Scientist: How does an antibody hold a site where exposed hydrophobic side chains lie beside a cluster of acidic ones? It has to cover the former without stranding the latter away from water or polar partners. Our target is a HalOD1 output domain-containing protein from Halegenticoccus, and the binder is an antibody Fv.

The target sequence is: MPPAKSDTEAHHFSYAEEGEVSVDVVTAVAEVIGDDPLEMKPLRDVLDPDALDELIRSMADTEGTVSFELAGCEVSVRGDGGIVVYDDS

The starting design is: VH: QVQLVQSGAEVKKPGSSVKVSCKASGDTIDDYAISWVRQAPGQGLEWMGGILPIYGIPNYAPKFQDTVTITADKSTNTVYMEMRSLRSEDTAVYYCASRNMSTEPHSGFDPWGQGTLVTVSS VL: QSALTQPASVSGSPGQSITISCTGTSSDDGLLEYVSWYQQHPGKAPKLMIFDVSKRASGVSNRFSGSKSGNTASLTISGLQVEDEADYYCSSNPGKKSTYVFGGGTKLTVL

Colleague: The structures and all changes in binding come from computation, not measurement. Numbering runs sequentially along each chain, rather than by an antibody scheme. Initially, VH A33, L52, Y55 and I57 cover the target's hydrophobic V23, V26, P37 and L38. Among the target's acids, D36 meets VH N59, while E39 meets VH R99, VH H106 and VL Y100.

Scientist: Call the best design so far the reference. What does the first round's substitution, VH R99M in CDR-H3, do?

Colleague: It gives a predicted loss. The arginine forms a salt bridge with target E39 and a hydrogen bond to the backbone of target L38. Methionine's side chain can supply neither, a plausible cause, although the variant cannot be placed reliably.

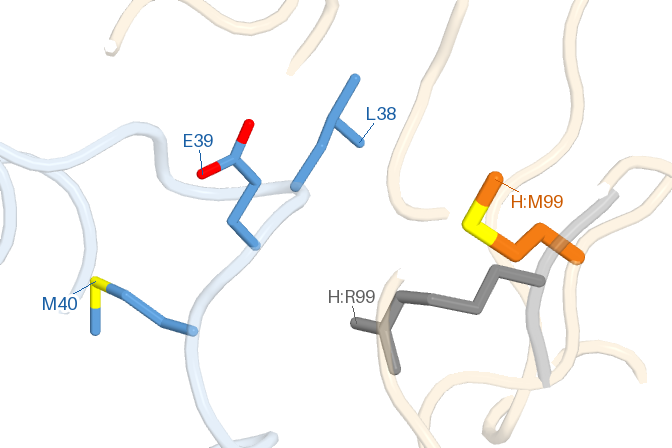
VH R99M near target L38, E39 and M40, with the old side chain gray, the new one orange and target residues blue. In every panel, a dashed line is a polar contact in that particular model; only those that persist from model to model count as bonds in the text.

Scientist: What about VH R99Y with VL Y100G in CDR-L3?

Colleague: Predicted binding is weaker. Both original residues touch target E39. Tyrosine lacks arginine's charge, and glycine has no side chain to pack or hydrogen-bond, so the acid probably loses support from both chains. The new geometry is uncertain.

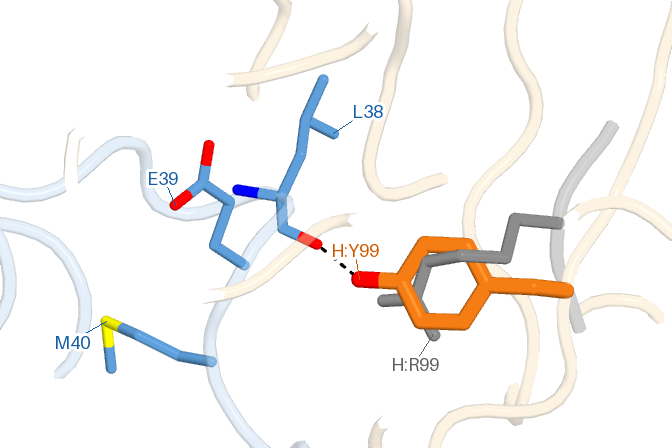
VH R99Y beside target L38, E39 and M40.

Scientist: And VH A33W, G50P and L52I, together with VL G95L?

Colleague: That set is expected to hurt. VH A33 and L52 rest against target L38, which VH G50 grazes, while VL G95 brushes target D35. Enlarging the small residues may crowd the interface, but there is no dependable pose to confirm it.

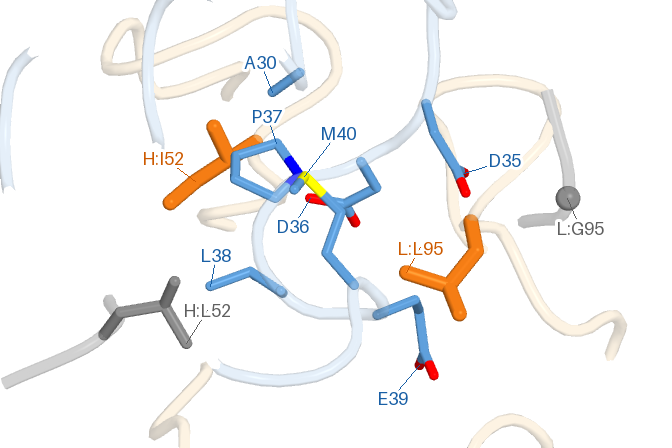
VH L52I and VL G95L, laid onto the earlier design's pose, with target A30 and D35 through M40.

Scientist: How do VH L52F, I57V and N59H fare with VL Y100L?

Colleague: They bring a predicted loss. These CDR-H2 positions cover target V23, V26, P37 and L38 and hydrogen-bond to D36. Leucine also lacks the hydroxyl that VL Y100 offers target E39. With the binding mode unresolved, no single substitution can be blamed.

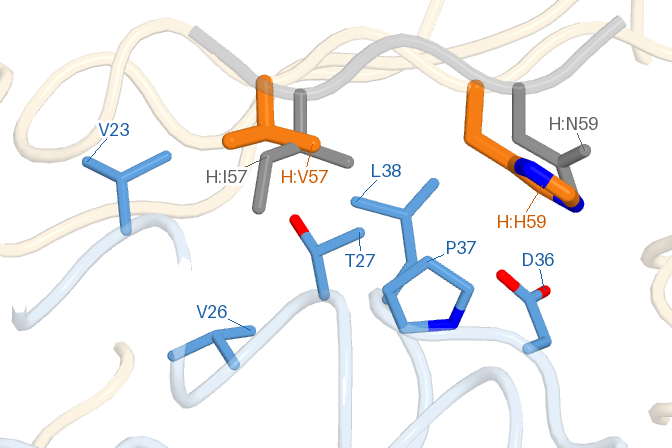
VH I57V and N59H among target V23, V26, T27, D36, P37 and L38.

Scientist: Suppose VH L52I and P105A come with VL P94Y and S98N.

Colleague: Predicted binding is weaker. Of these, only VH L52 makes substantial contact, against target P37 and L38. Isoleucine branches nearer the backbone and may fit differently, while replacing prolines could loosen the loops. Neither idea can be checked without a trustworthy pose.

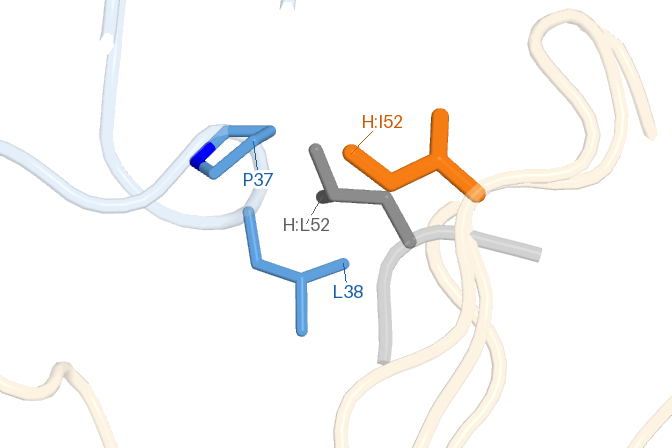
VH L52I next to target P37 and L38.

Scientist: What happens with VL Y100R alone?

Colleague: It gives a predicted gain and becomes the reference. Tyrosine's hydrogen bond and packing with target E39 give way to a salt bridge, suggesting that positive charge suits this spot. Elsewhere, framework VH W47 settles against target L38 and VL K97 makes a backbone hydrogen bond with target G34, though VH Y55 and H106 lose hydrogen bonds.

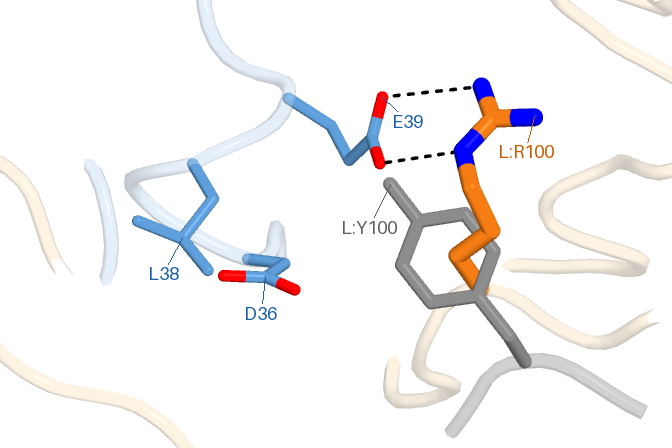
VL Y100R with target D36, L38 and E39.

Scientist: From there, what of VH I57L and R99K plus VL Y34I and S98D?

Colleague: The combination is expected to hurt. VH L57 keeps target P37 but lets go of V23 and V26. VH K99 trades a backbone hydrogen bond at target L38 for a salt bridge with E39. VL D98 puts negative charge beside target D36, which is probably repulsive, while VL position 34 has no stable contact either way.

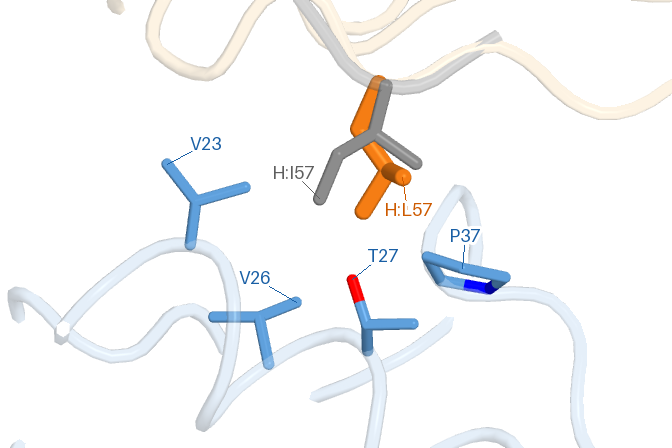
VH I57L beside target V23, V26, T27 and P37.

Scientist: And two histidines, VH N59H and VL N93H?

Colleague: The result is a predicted loss. VH position 59 gives up its hydrogen bond to target D36 and lies against P37 and L38, while VH I57 loses target P37. VL H93 gains its own hydrogen bond to target D36, but this and other new contacts apparently fail to offset the disturbance in CDR-H2.

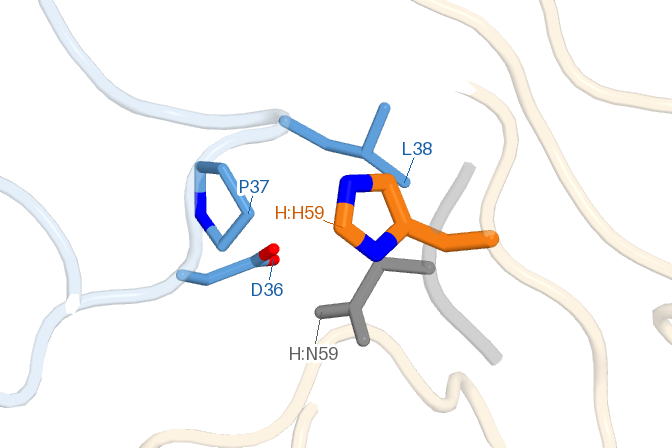
VH N59H near target D36, P37 and L38.

Scientist: What comes of VH N100K and F109L in CDR-H3?

Colleague: Predicted binding is stronger, and both enter the reference. Neither position touches the target steadily, before or after. However, VH R99 adds hydrogen bonds to the backbone of target E39 and M40, and VL N93 adds one to target D36, while VL K97 releases target G34. The pair may act indirectly, through loop shape or overall charge.

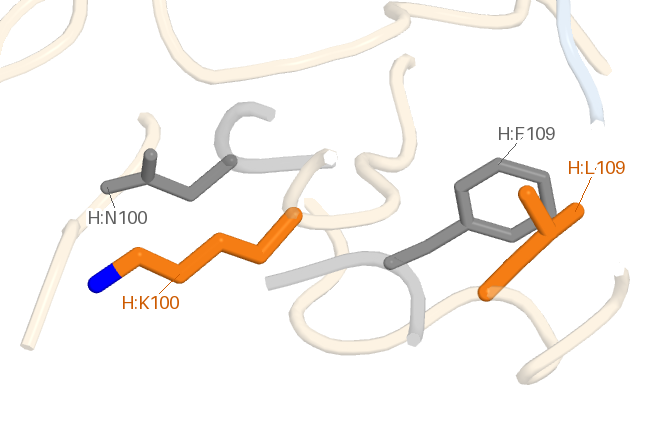
VH N100K and F109L, with no target residue close enough to draw.

Scientist: How about VH G50V, Y55I, P105W and H106Y?

Colleague: That round gives a large predicted loss. In the reference, VH Y55 covers target V23, V26 and P49, and VH H106 hydrogen-bonds to target D35 and E39. Both are replaced while bulk is added close to the target. Several fits may fail together, though the variant's placement is unclear.

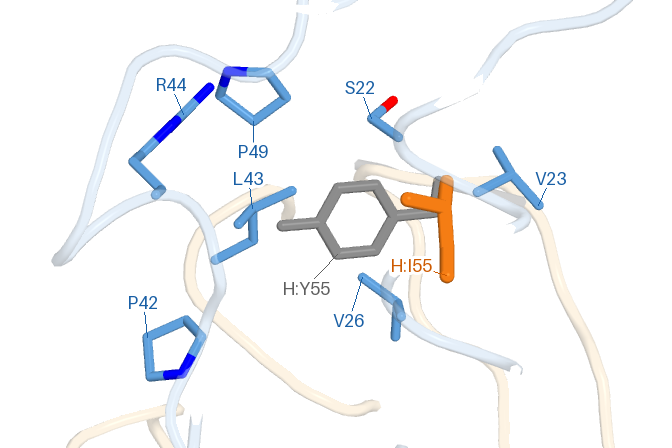
VH Y55I, laid onto the earlier design's pose, with target residues including V23, V26 and P49.

Scientist: What does VH R99K do by itself?

Colleague: It is expected to hurt. Arginine's broad guanidinium group bonds to the backbone of target L38, E39 and M40 and pairs with the E39 carboxylate. Lysine keeps the charge but only skims target L38 and E39, and VL N93 loses its hydrogen bond to that glutamate. Charge alone seems insufficient in this loop.

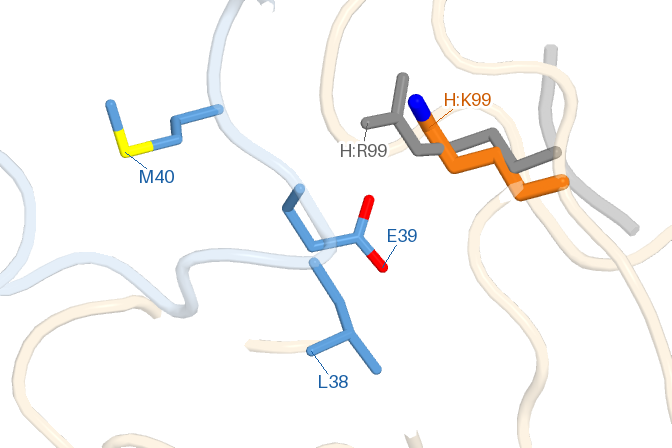
VH R99K alongside target L38, E39 and M40.

Scientist: And VH P105S paired with VL N93Q?

Colleague: Predicted binding is much weaker. VL N93 hydrogen-bonds to target D36 and E39, whereas the longer glutamine bonds to D35 instead. VH S105 loses proline's light touch on the target, and VH R99 loses its backbone bonds to target E39 and M40. Either substitution could be upsetting this polar network.

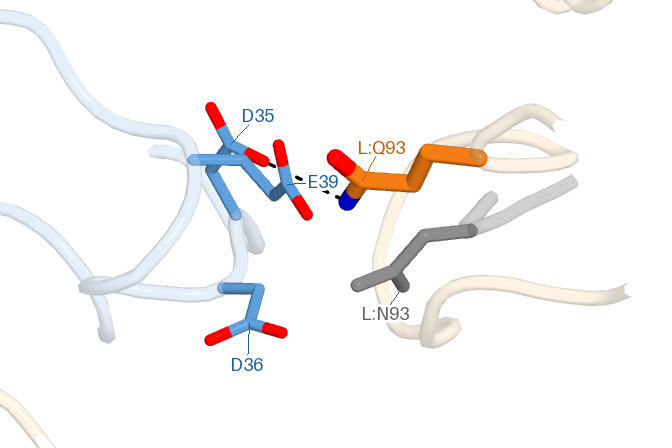
VL N93Q with target D35, D36 and E39.

Scientist: What about two alanines, VH Y55A and T103A?

Colleague: They produce a large predicted loss. VH T103 has no lasting contact, whereas the VH Y55 ring spans target V23, V26 and P49, a surface too broad for alanine. Losing the ring is the likelier cause, but it is not isolated, and no reliable pose emerges.

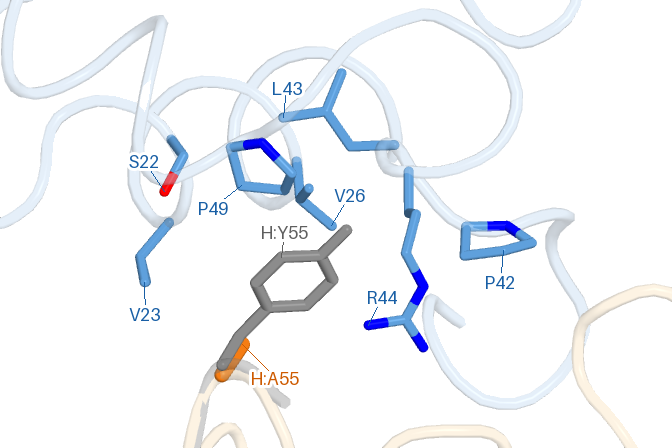
VH Y55A near target residues including V23, V26, L43 and P49.

Scientist: How does VH R99T compare with the reference?

Colleague: It is expected to hurt badly. Short, neutral threonine makes no steady contact, so arginine's salt bridge and backbone bonds along target L38 to M40 disappear. New contacts elsewhere, including VH D31 against target R44, apparently cannot compensate.

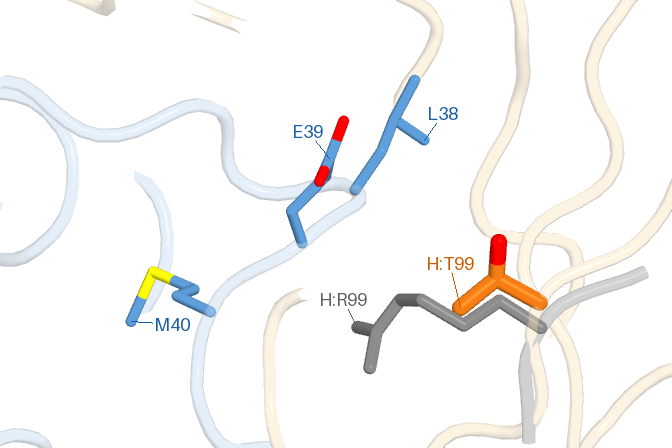
VH R99T beside target L38, E39 and M40.

Scientist: Take VH G50H, Y55L and I57L with VL G95E.

Colleague: Predicted binding is far weaker. VH Y55 and I57 normally share target V23 and V26, and leucines may not reproduce that fit. Histidine could crowd target L38, and glutamate brings negative charge near target D35 and D36. These remain inferences, since the complex is poorly defined.

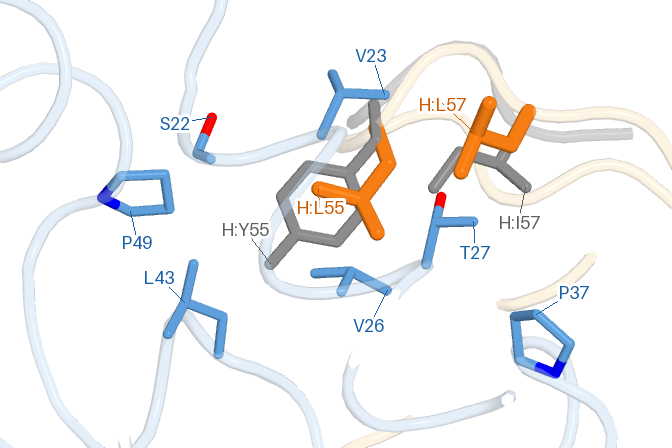
VH Y55L and I57L, laid onto the earlier design's pose, with target residues including V23, V26, P37 and P49.

Scientist: What follows from VH P58V, R99K, M101Q and T103D?

Colleague: A predicted gain, and all four join the reference. VH Q101 lies against target P42 as methionine did, and VH positions 58 and 103 still lack stable contacts. VH K99 gives up arginine's bonds and VH N59 slips off target L38, while VH P105 picks up target M40. The contacts do not explain the gain. Since VH R99K alone is a predicted loss, its companions presumably compensate.

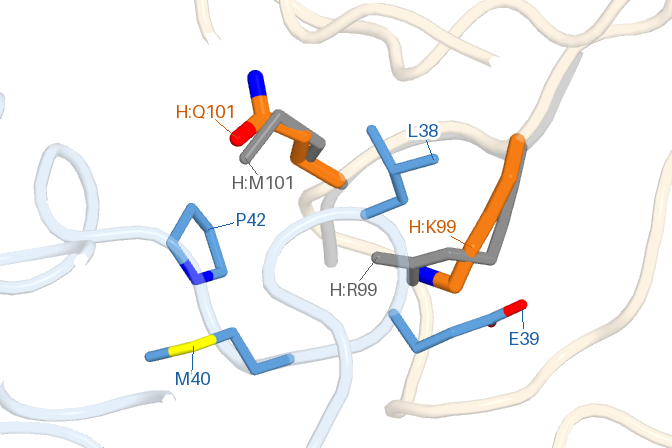
VH R99K and M101Q with target L38, E39, M40 and P42.

Scientist: And VH G50I with VH S102I?

Colleague: The predicted loss is large. VH G50 just reaches target L38, and VH S102 lightly touches target P42 and D45. Isoleucine may be too bulky at the former or too nonpolar at the latter, but the new arrangement is too uncertain to tell.

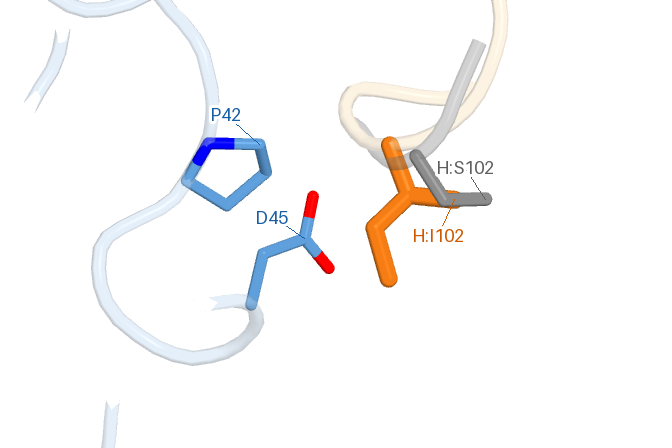
VH S102I near target P42 and D45.

Scientist: What about VH I57L, Q101L and H106S with VL K97R?

Colleague: Together they are expected to hurt greatly. VL K97 has no steady contact, but VH I57 covers target V23, V26 and P37, VH Q101 meets target P42, and VH H106 engages target D35 and E39. Serine probably cannot match histidine's reach, though without a credible pose the causes stay entangled.

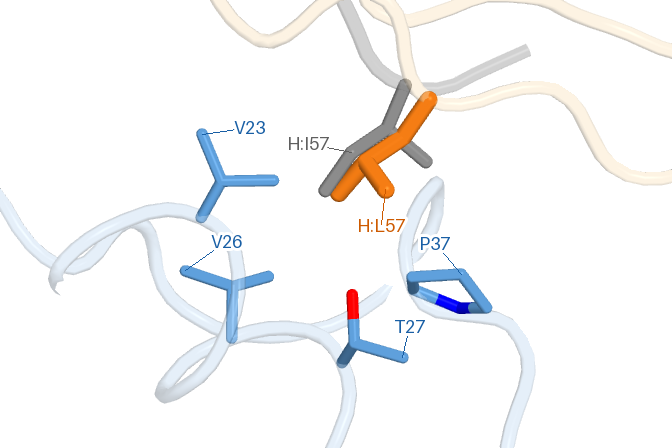
VH I57L among target V23, V26, T27 and P37.

Scientist: Which design comes out best overall?

Colleague: The one carrying VL Y100R with VH P58V, R99K, N100K, M101Q, T103D and F109L. Its predicted binding is far stronger than the starting design's, and its interface is modelled with moderate confidence.

Its sequence is: VH: QVQLVQSGAEVKKPGSSVKVSCKASGDTIDDYAISWVRQAPGQGLEWMGGILPIYGIVNYAPKFQDTVTITADKSTNTVYMEMRSLRSEDTAVYYCASKKQSDEPHSGLDPWGQGTLVTVSS VL: QSALTQPASVSGSPGQSITISCTGTSSDDGLLEYVSWYQQHPGKAPKLMIFDVSKRASGVSNRFSGSKSGNTASLTISGLQVEDEADYYCSSNPGKKSTRVFGGGTKLTVL

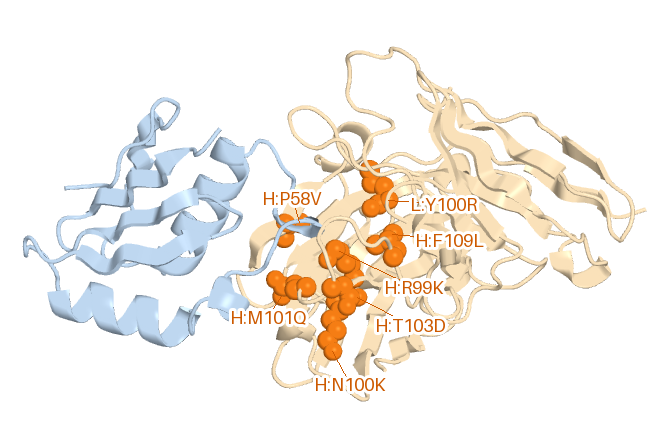
The whole final complex, with the target pale blue, the binder pale orange and side chains that differ from the start as orange spheres.

Scientist: So what does this target want from a binder?

Colleague: The predictions favor a closely fitted hydrophobic surface: aromatic VH Y55 and branched VH I57 over target V23 and V26, with VH A33, W47 and L52 around target L38. For target D35, D36 and E39, they favor positive charge at VL R100 and hydrogen-bonding side chains of suitable length at VH N59, VH H106 and VL N93. Nearby, VH D31 pairs with target R44.

At VH position 99, arginine beats every lone replacement tried, and lysine comes out ahead only with particular companions. Positions without direct contact also deserve attention, as VH N100K with F109L shows.

The predictions disfavor neutral residues at VH 99. More tentatively, because these substitutions come in groups, they argue against enlarging VH G50, removing the VH Y55 ring, reshaping VH I57, or placing acidic side chains in CDR-L3 beside the target's own acids.